Designing an antibody against an ArpU family transcriptional regulator

Target sequence: MVNLGLFPEIDEVETRKAVSKFLTKDLERLLLMSGHDLLDLKSPQLSQAPGHSNGKNHAEASIIRGLNAEAMVKAVADTIAHCSENSQKVLLGLFIYQKSWYEVQKTLFCEHNKLGYTRQKALYDFADSFDYWQRVNRCEPIIDLHRYK

Starting Fv, with heavy chain (HC) and light chain (LC) each numbered sequentially: VH: DVQLQESGPSLVKPSQTLSLTCSVTGDTYDIPLWSWIRKFPGNRLEYMGYVDQRGHTYYNPSLKSRISITRDTSKNQYYLDLNSVTTEDTATYYCANGSLDYWGQGTLVTVSA VL: DIVLTQSPATLSVTPGNSVSLSCRASQSISDNLHWYQQKSHESPRLLIKYTSERLSGIPSRFRGRGRGTRFRLSINSVETEDFGMYFCQQGYSVVLTFGGGTKLEIK

Predicted complex (target, then binder):
């Protein structure tokens, strides 16, 4: 990687940790705040589907946070939908649907360690493209999942 | 960055359960699988199984009826239980990540009367 | 289970000379063969993954090659720190297996 000294160098390991934490902990909160559930992230069409009030968990004081959370959920869906096929299967399988390692291995027809490396690539690529899809969906604020050395 | 350390008894009697703990320090979000491996006298290595981030397991078929691998996410600890041990279970036990590039120090467990 | 057969069982070498360690699989495992070093009273250390990919910090004198059922680990100009046990491991099947090891010792 060529570094011209003008931009901070990305810490890939810490970036993957941040993305993994975001997709496991922060996403759950965003789904709750937006009235979406995990099934809404299941389809490639989620990025175009309107959010719906399911469970009525929006307090009036939090309606604005609910709309911002909805934009963020759509940005997550867009980011996943525009990853490579294998990255989509990993992100959906391991993080969204929370399937076993073995089930996802079978879906990708891959060996034990290959899934591990595919997971690493998927997490890193998610961070790289997530900025763009947040802007397309007009997220406020824009979250940078990269971590820097 | 991530460090693993095995702990547990060094001596177990035949027919008892061998119970070991793997304590992990550091952020584990980049480590989806936790494995147990053992090395017998004579340098034979055997992969025992793993537990994934959702608590699902895979066990070596040779051990399936005797082995249990579990986790406590809040303590960052992973456990090995091996039931009904015999002297042939005497080995050095290691915990490791799924790709086997991070290993604990190993703990020798002797099974004898 | 996929059986990995390592040869020779023991290899004596004078520091500065080069050696080659063999690992043979009972069936094709593609390139899914990994090499570990284990010194006395230490845990195994992964040297090479997927036949030829050295891990960060592994000296370039370690080189892996092979395909299918035949794999080799070469150590050019052996150093005193290289003595110990070497194991191969396959990850092709769900049941991960290790070779019986080659002891590299000083001549």
């Amino acid at each position: 990687m060529v570094n011209l000294g003008l931009f901070p160098e990305i810490d890939e390991v810490e970036t993957r940790k941040a993305v993994s934490k975001f997709l496991t902990k922060d996403l759950e909160r965003l789904l709750l705040m937006s009235g979406h559930d995990l099934l809404d992230l299941k389809s490639p069409q989620l990025s175009q589907a309107p959010g719906h009030s399911n469970g009525k968990n929006h307090a009036e004081a939090s309606i604005i946070r609910g709309l911002n959370a909805e934009a963020m959920v759509k940005a997550v869906a867009d980011t996943i939908a525009h990853c490579s096929e294998n990255s989509q299967k990993v992100l959906l399988g391991l993080f969204i649907y929370q399937k076993s390692w073995y089930e996802v291995q079978k879906t990708l027809f891959c060996e034990h360690n290959k899934l591990g490396y595919t997971r690493q690539k998927a997490l890193y690529d998610f961070a790289d493209s997530f900025d763009y899809w947040q802007r397309v969906n007009r997220c406020e604020p824009i979250i940078d999942l990269h971590r820097y050395k | 960055d991530v460090q693993l350390q095995e702990s547990g008894p060094s001596l177990v009697k035949p027919s008892q359960t061998l119970s070991l703990t793997c304590s992990v320090t550091g952020d584990t979000y980049d480590i989806p699988l936790w494995s147990w491996i053992r090395k017998f006298p004579g340098n034979r290595l055997e992969y025992m199984g793993y537990v994934d981030q959702r608590g699902h397991t895979y066990y070596n078929p040779s051990l399936k009826s005797r082995i249990s691998i579990t986790r406590d996410t809040s303590k960052n600890q992973y456990y090995l239980d091996l039931n009904s041990v015999t002297t042939e279970d005497t080995a050095t036990y290691y915990c490791a990540n799924g790709s086997l590039d991070y290993w604990g120090q190993g703990t020798l467990v002797t099974v004898s009367a | 289970d996929i059986v990995l057969t390592q040869s020779p069982a023991t290899l004596s070498v004078t520091p500065g000379n080069s050696v080659s360690l063999s690992c043979r699989a009972s069936q094709s495992i593609s390139d899914n063969l990994h090499w570990y070093q284990q010194k006395s009273h230490e845990s195994p250390r992964l040297l090479i993954k997927y036949t030829s990919e050295r891990l960060s910090g592994i000296p370039s004198r370690f080189r892996g090659r092979g395909r299918g059922t035949r794999f080799r680990l070469s150590i050019n100009s052996v150093e005193t720190e290289d003595f110990g046990m070497y194991f191969c491991q396959q990850g092709y099947s769900v049941v991960l297996t290790f070779g019986g090891g080659t002891k590299l010792e000083i001549k």

All structures and binding outcomes here are computed predictions, not measurements.

1. Problem: What does HC L33Y in CDR-H1 do to the starting baseline? Solution: The modelled interaction gets weaker. Both side chains meet target W101 and H112, but the HC G98 backbone loses its hydrogen bond to H112, perhaps displaced by the larger ring.

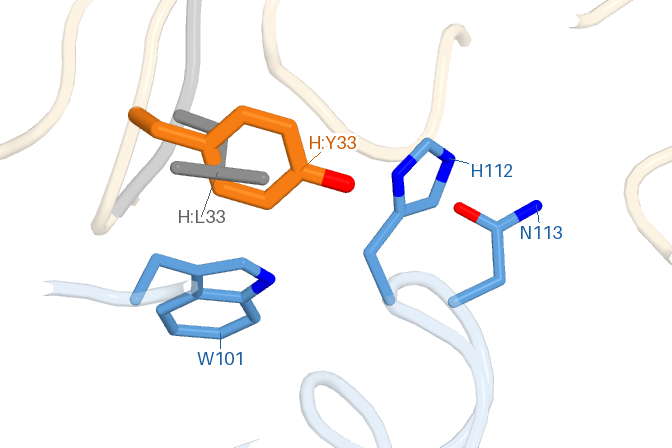
HC L33Y near target W101, H112 and N113, with the old side chain gray, the new orange and the target blue. Each close-up shows one of several predicted models, with close polar atoms joined by dashes; a bond that most other predictions lack is treated as absent in the text.

2. Problem: How do HC P32Y, LC N32F and LC V94I fare together? Solution: Predicted affinity is far lower. HC P32 rests against target W101 and R119, while the LC positions only graze E111 and Y102. The variant has no reliable pose, so no substitution can be singled out.

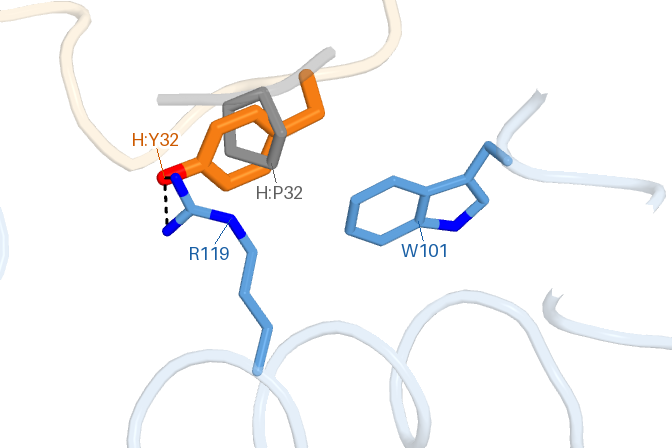
HC P32Y beside target W101 and R119.

3. Problem: What follows from HC R54F in CDR-H2? Solution: The variant is predicted to bind better and becomes the baseline. Arginine hydrogen-bonds to target Q98; phenylalanine lies against Q98 and L94, suggesting this patch suits a nonpolar ring. Meanwhile, target R119 trades a salt bridge with HC D30 for a hydrogen bond with HC Q53.

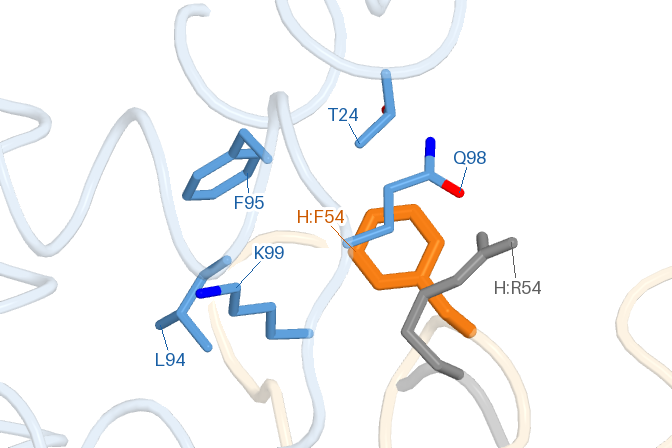
HC R54F among target T24, L94, F95, Q98 and K99.

4. Problem: What happens with HC L33P? Solution: It is predicted to be strongly deleterious. Leucine leans on target W101, whereas the proline variant cannot be placed confidently. Proline may distort the loop or fall short of the tryptophan.

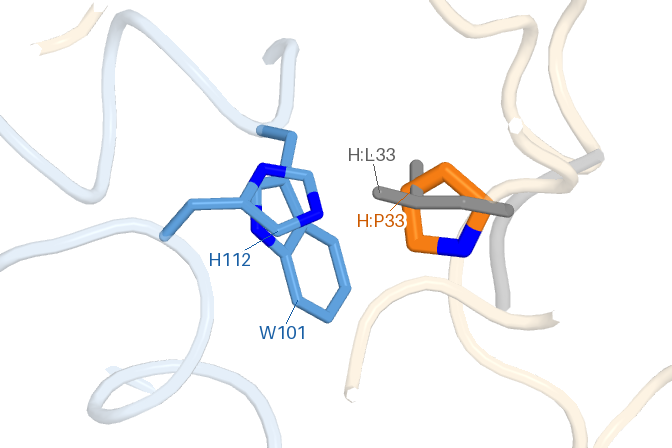
HC L33P near target W101 and H112.

5. Problem: What do HC Y50Q, H56W and S99L achieve together? Solution: They are predicted to be neutral, and the baseline stands. HC Q50 largely gives up tyrosine's packing with target W101 and H112. HC W56 keeps the hydrogen bond to the target Q98 backbone, and HC L99 gains packing with target N113 and Y117. Hydrogen bonds from HC Q53 and LC K49 disappear, so gains and losses may cancel.

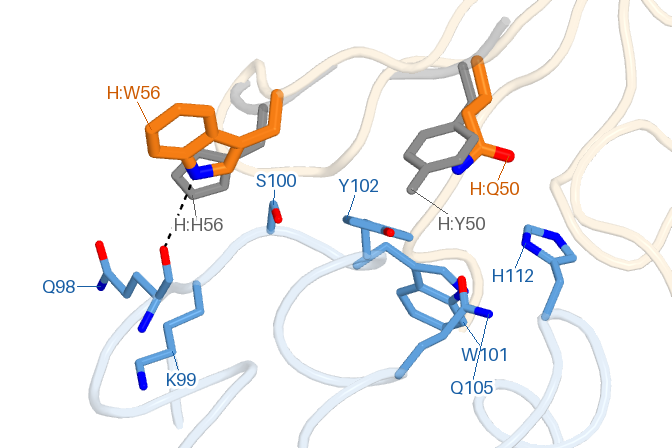
HC H56W and Y50Q near target Q98, S100, W101 and H112.

6. Problem: How does HC P32Q fare? Solution: The modelled interaction gets much weaker. Glutamine still touches target W101 and R119, but HC Y29 loses its backbone hydrogen bonds to S20 and R119. HC D27 gains a salt bridge to target K17 while approaching the like-charged E14. Proline's rigidity probably holds CDR-H1 in shape.

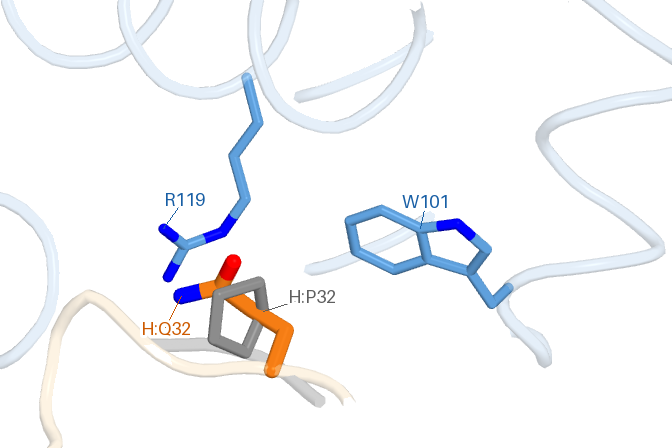
HC P32Q beside target W101 and R119.

7. Problem: What comes of HC D52L with LC K49E and G91S? Solution: The trio is predicted to bind far worse. In the baseline, framework residue LC K49 hydrogen-bonds to target Y117, while the other positions make only glancing contact. Removing one charge and reversing another could be disruptive, but without a dependable pose the cause stays open.

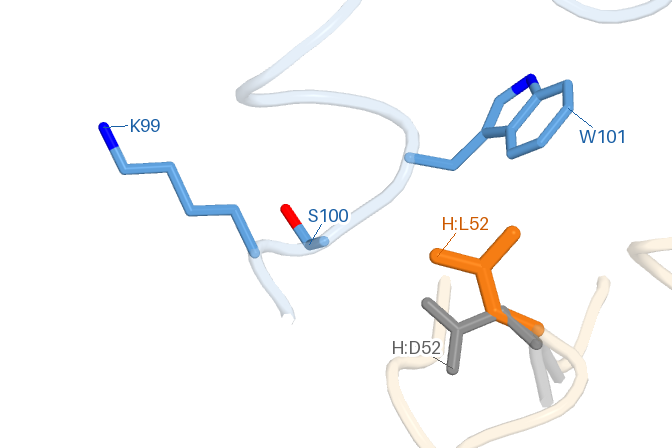
HC D52L, overlaid on the earlier design's pose, near target K99, S100 and W101.

8. Problem: What is the effect of LC Y50H in CDR-L2? Solution: Predicted affinity is lower. Tyrosine hydrogen-bonds to target E111 and the K114 backbone and lies against Y117. Histidine keeps only the Y117 contact, though LC H34 gains a hydrogen bond to target N113. This exchange alone may not explain the drop.

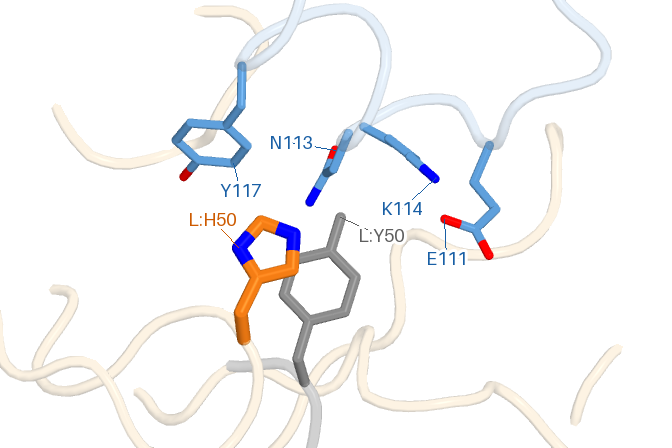
LC Y50H among target E111, N113, K114 and Y117.

9. Problem: What happens when HC Y50N joins LC N32K and Y50G? Solution: The combination is predicted to be deleterious. HC N50 loses target W101 and only brushes H112, LC K32 touches E111 without asparagine's hydrogen bond, and LC G50 makes no lasting contact. New bonds from HC S99 to target N113 and LC H34 to E111 apparently cannot compensate.

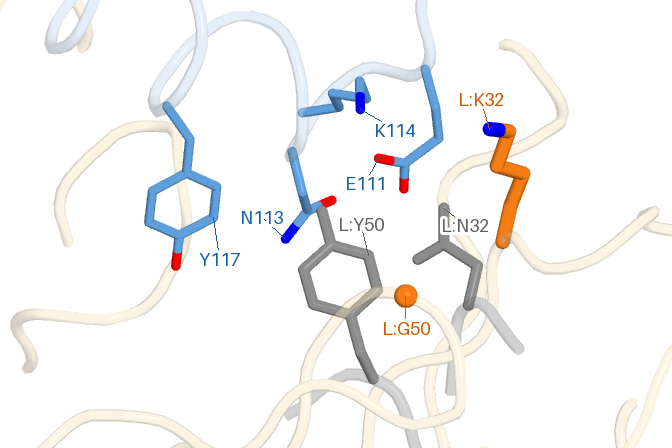
LC Y50G and N32K near target E111, N113, K114 and Y117.

10. Problem: What does HC D52E do in CDR-H2? Solution: The modelled interaction gets stronger, giving a new baseline. Aspartate only skims target K99, S100 and W101 in the previous baseline. Glutamate settles against S100 and W101 and hydrogen-bonds to the W101 backbone, although HC F54 leaves target L94. The extra methylene probably supplies reach while preserving the charge.

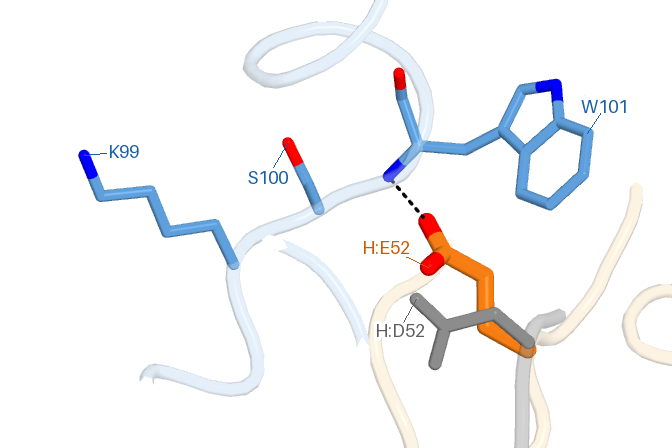
HC D52E beside target K99, S100 and W101.

11. Problem: How does HC Y29F in CDR-H1 compare? Solution: It is predicted to bind worse. Both rings lie along target K17, S20, K21 and K25, with the same backbone hydrogen bonds. The contacts do not explain the loss, though a hydroxyl may suit this polar, lysine-rich surface.

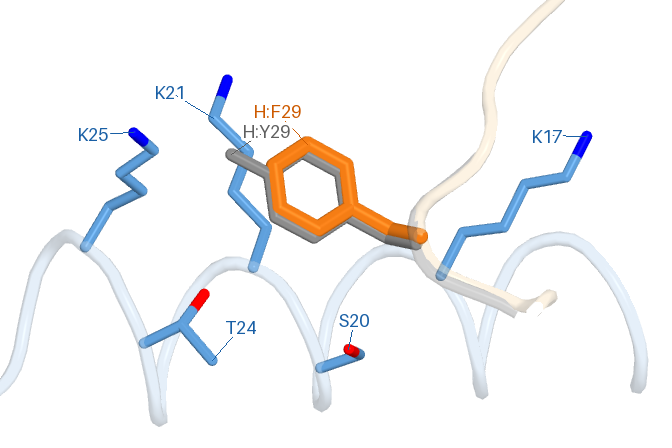
HC Y29F along target K17, S20, K21, T24 and K25.

12. Problem: What results from HC I31V and Q53M with LC G91S? Solution: Predicted affinity is higher, and all three enter the baseline. Both HC positions stay in light contact around target R119. LC S91 adds a hydroxyl and hydrogen-bonds to target E111, which glycine only grazed, as LC N32 loses that bond. LC Y50 also gains packing with target K114. Serine is a plausible contributor, but this round isolates no substitution.

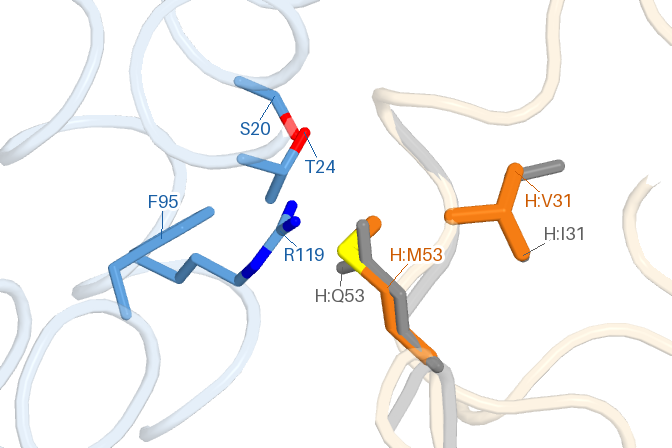
HC Q53M and I31V near target S20, T24, F95 and R119.

13. Problem: Where does LC Y50N lead? Solution: Predicted affinity is about the same, so tyrosine stays. Asparagine gives up the bonds to target E111 and K114 and scarcely reaches Y117, while LC S91 gains a hydrogen bond to N113. The contacts do not settle why this is tolerated when histidine, on an earlier baseline, is not.

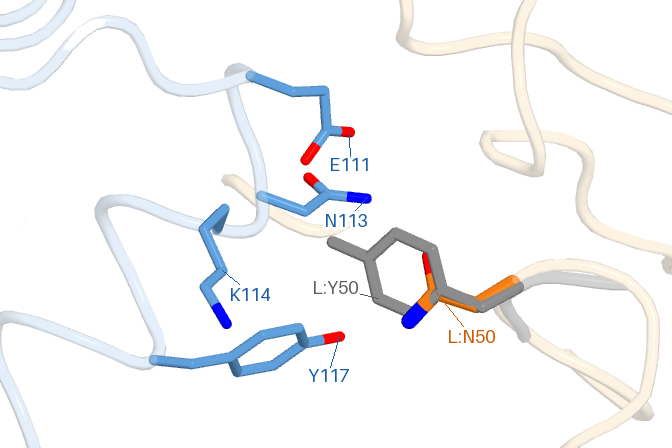
LC Y50N among target E111, N113, K114 and Y117.

14. Problem: How do HC Y29G, HC F54Y and LC V94I fare? Solution: The modelled interaction gets weaker. HC G29 loses the ring's packing along the target lysines and the backbone bonds to S20 and R119. HC Y54 keeps target T24 and Q98 but loses F95, and LC I94 still meets Y102. Glycine is the likeliest cause, though it is not tested alone.

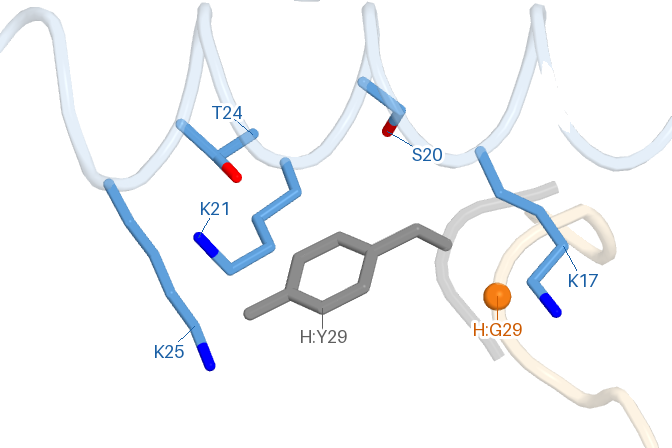
HC Y29G along target K17, S20, K21, T24 and K25.

15. Problem: What does LC V94S in CDR-L3 change? Solution: It is predicted to be neutral and is not kept. Valine rests against target Y102 and serine hardly reaches it, suggesting this contact contributes little.

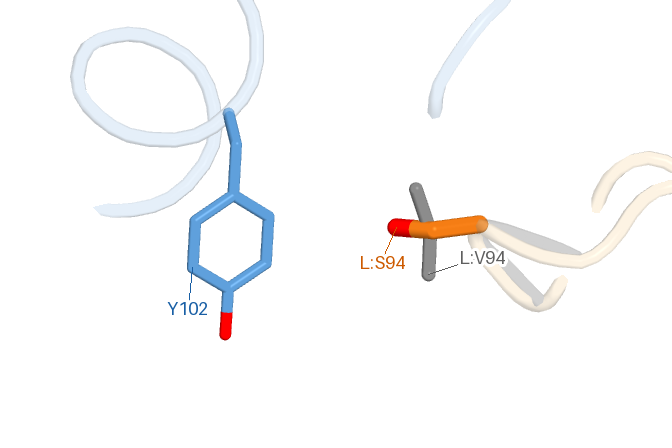
LC V94S beside target Y102.

16. Problem: What about LC N32S in CDR-L1? Solution: The modelled interaction is essentially unchanged, as is the baseline. Serine replaces asparagine's packing against target E111 with a hydrogen bond, and LC S91 gains contact with N113. Either small polar residue seems to fit.

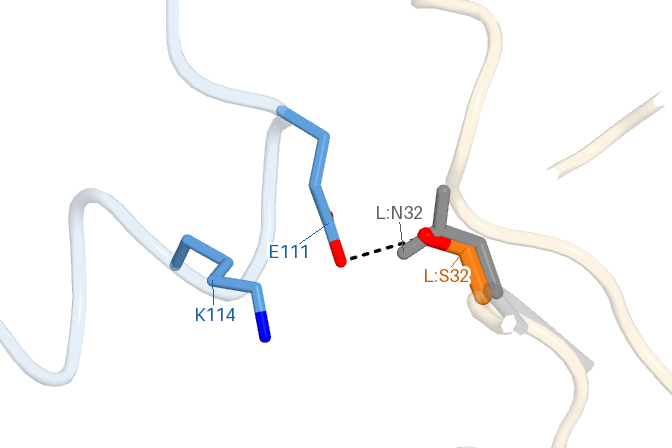
LC N32S near target E111 and K114.

17. Problem: What follows from LC R54S in CDR-L2? Solution: Predicted affinity holds level, and arginine stays. Neither side chain makes sustained target contact, which probably explains the indifference.

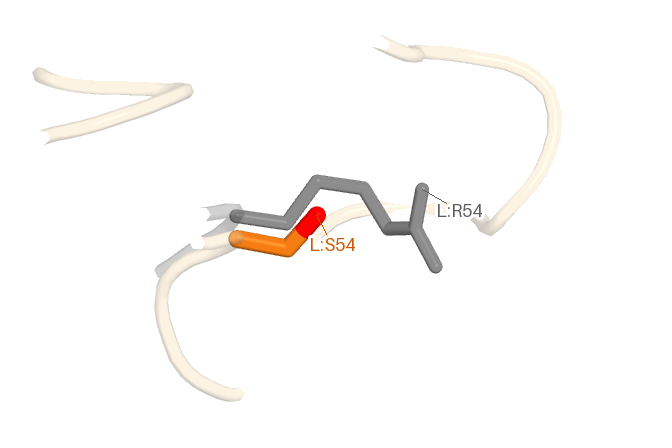
LC R54S, with no target residue close enough to draw.

The best design is the round 12 baseline, carrying HC I31V, D52E, Q53M and R54F with LC G91S. It has a confidently modelled interface and is predicted to bind far better than the start.

Final sequences: VH: DVQLQESGPSLVKPSQTLSLTCSVTGDTYDVPLWSWIRKFPGNRLEYMGYVEMFGHTYYNPSLKSRISITRDTSKNQYYLDLNSVTTEDTATYYCANGSLDYWGQGTLVTVSA VL: DIVLTQSPATLSVTPGNSVSLSCRASQSISDNLHWYQQKSHESPRLLIKYTSERLSGIPSRFRGRGRGTRFRLSINSVETEDFGMYFCQQSYSVVLTFGGGTKLEIK

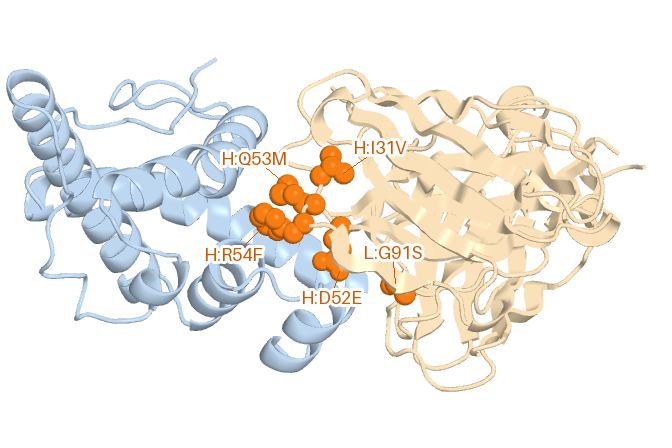
The final complex, with the target pale blue, the binder pale orange and side chains that differ from the start as orange spheres.

What does this target want? The predictions favor an HC that surrounds target W101 with rigid proline at 32, leucine at 33, tyrosine at 50 and a glutamate at 52 long enough to reach the target backbone. They also favor phenylalanine at HC 54 against target T24, F95 and Q98, and tyrosine at HC 29 along the lysine-rich helix.

On the LC, the preferred model meets target E111 with small polar residues at 32 and 91, and Y117 with K49 and Y50, although asparagine can replace that tyrosine. LC 54 and 94 tolerate serine. The predictions argue against histidine at LC 50 and, above all, against disturbing CDR-H1 by replacing P32, putting proline or tyrosine at 33, or removing the Y29 hydroxyl.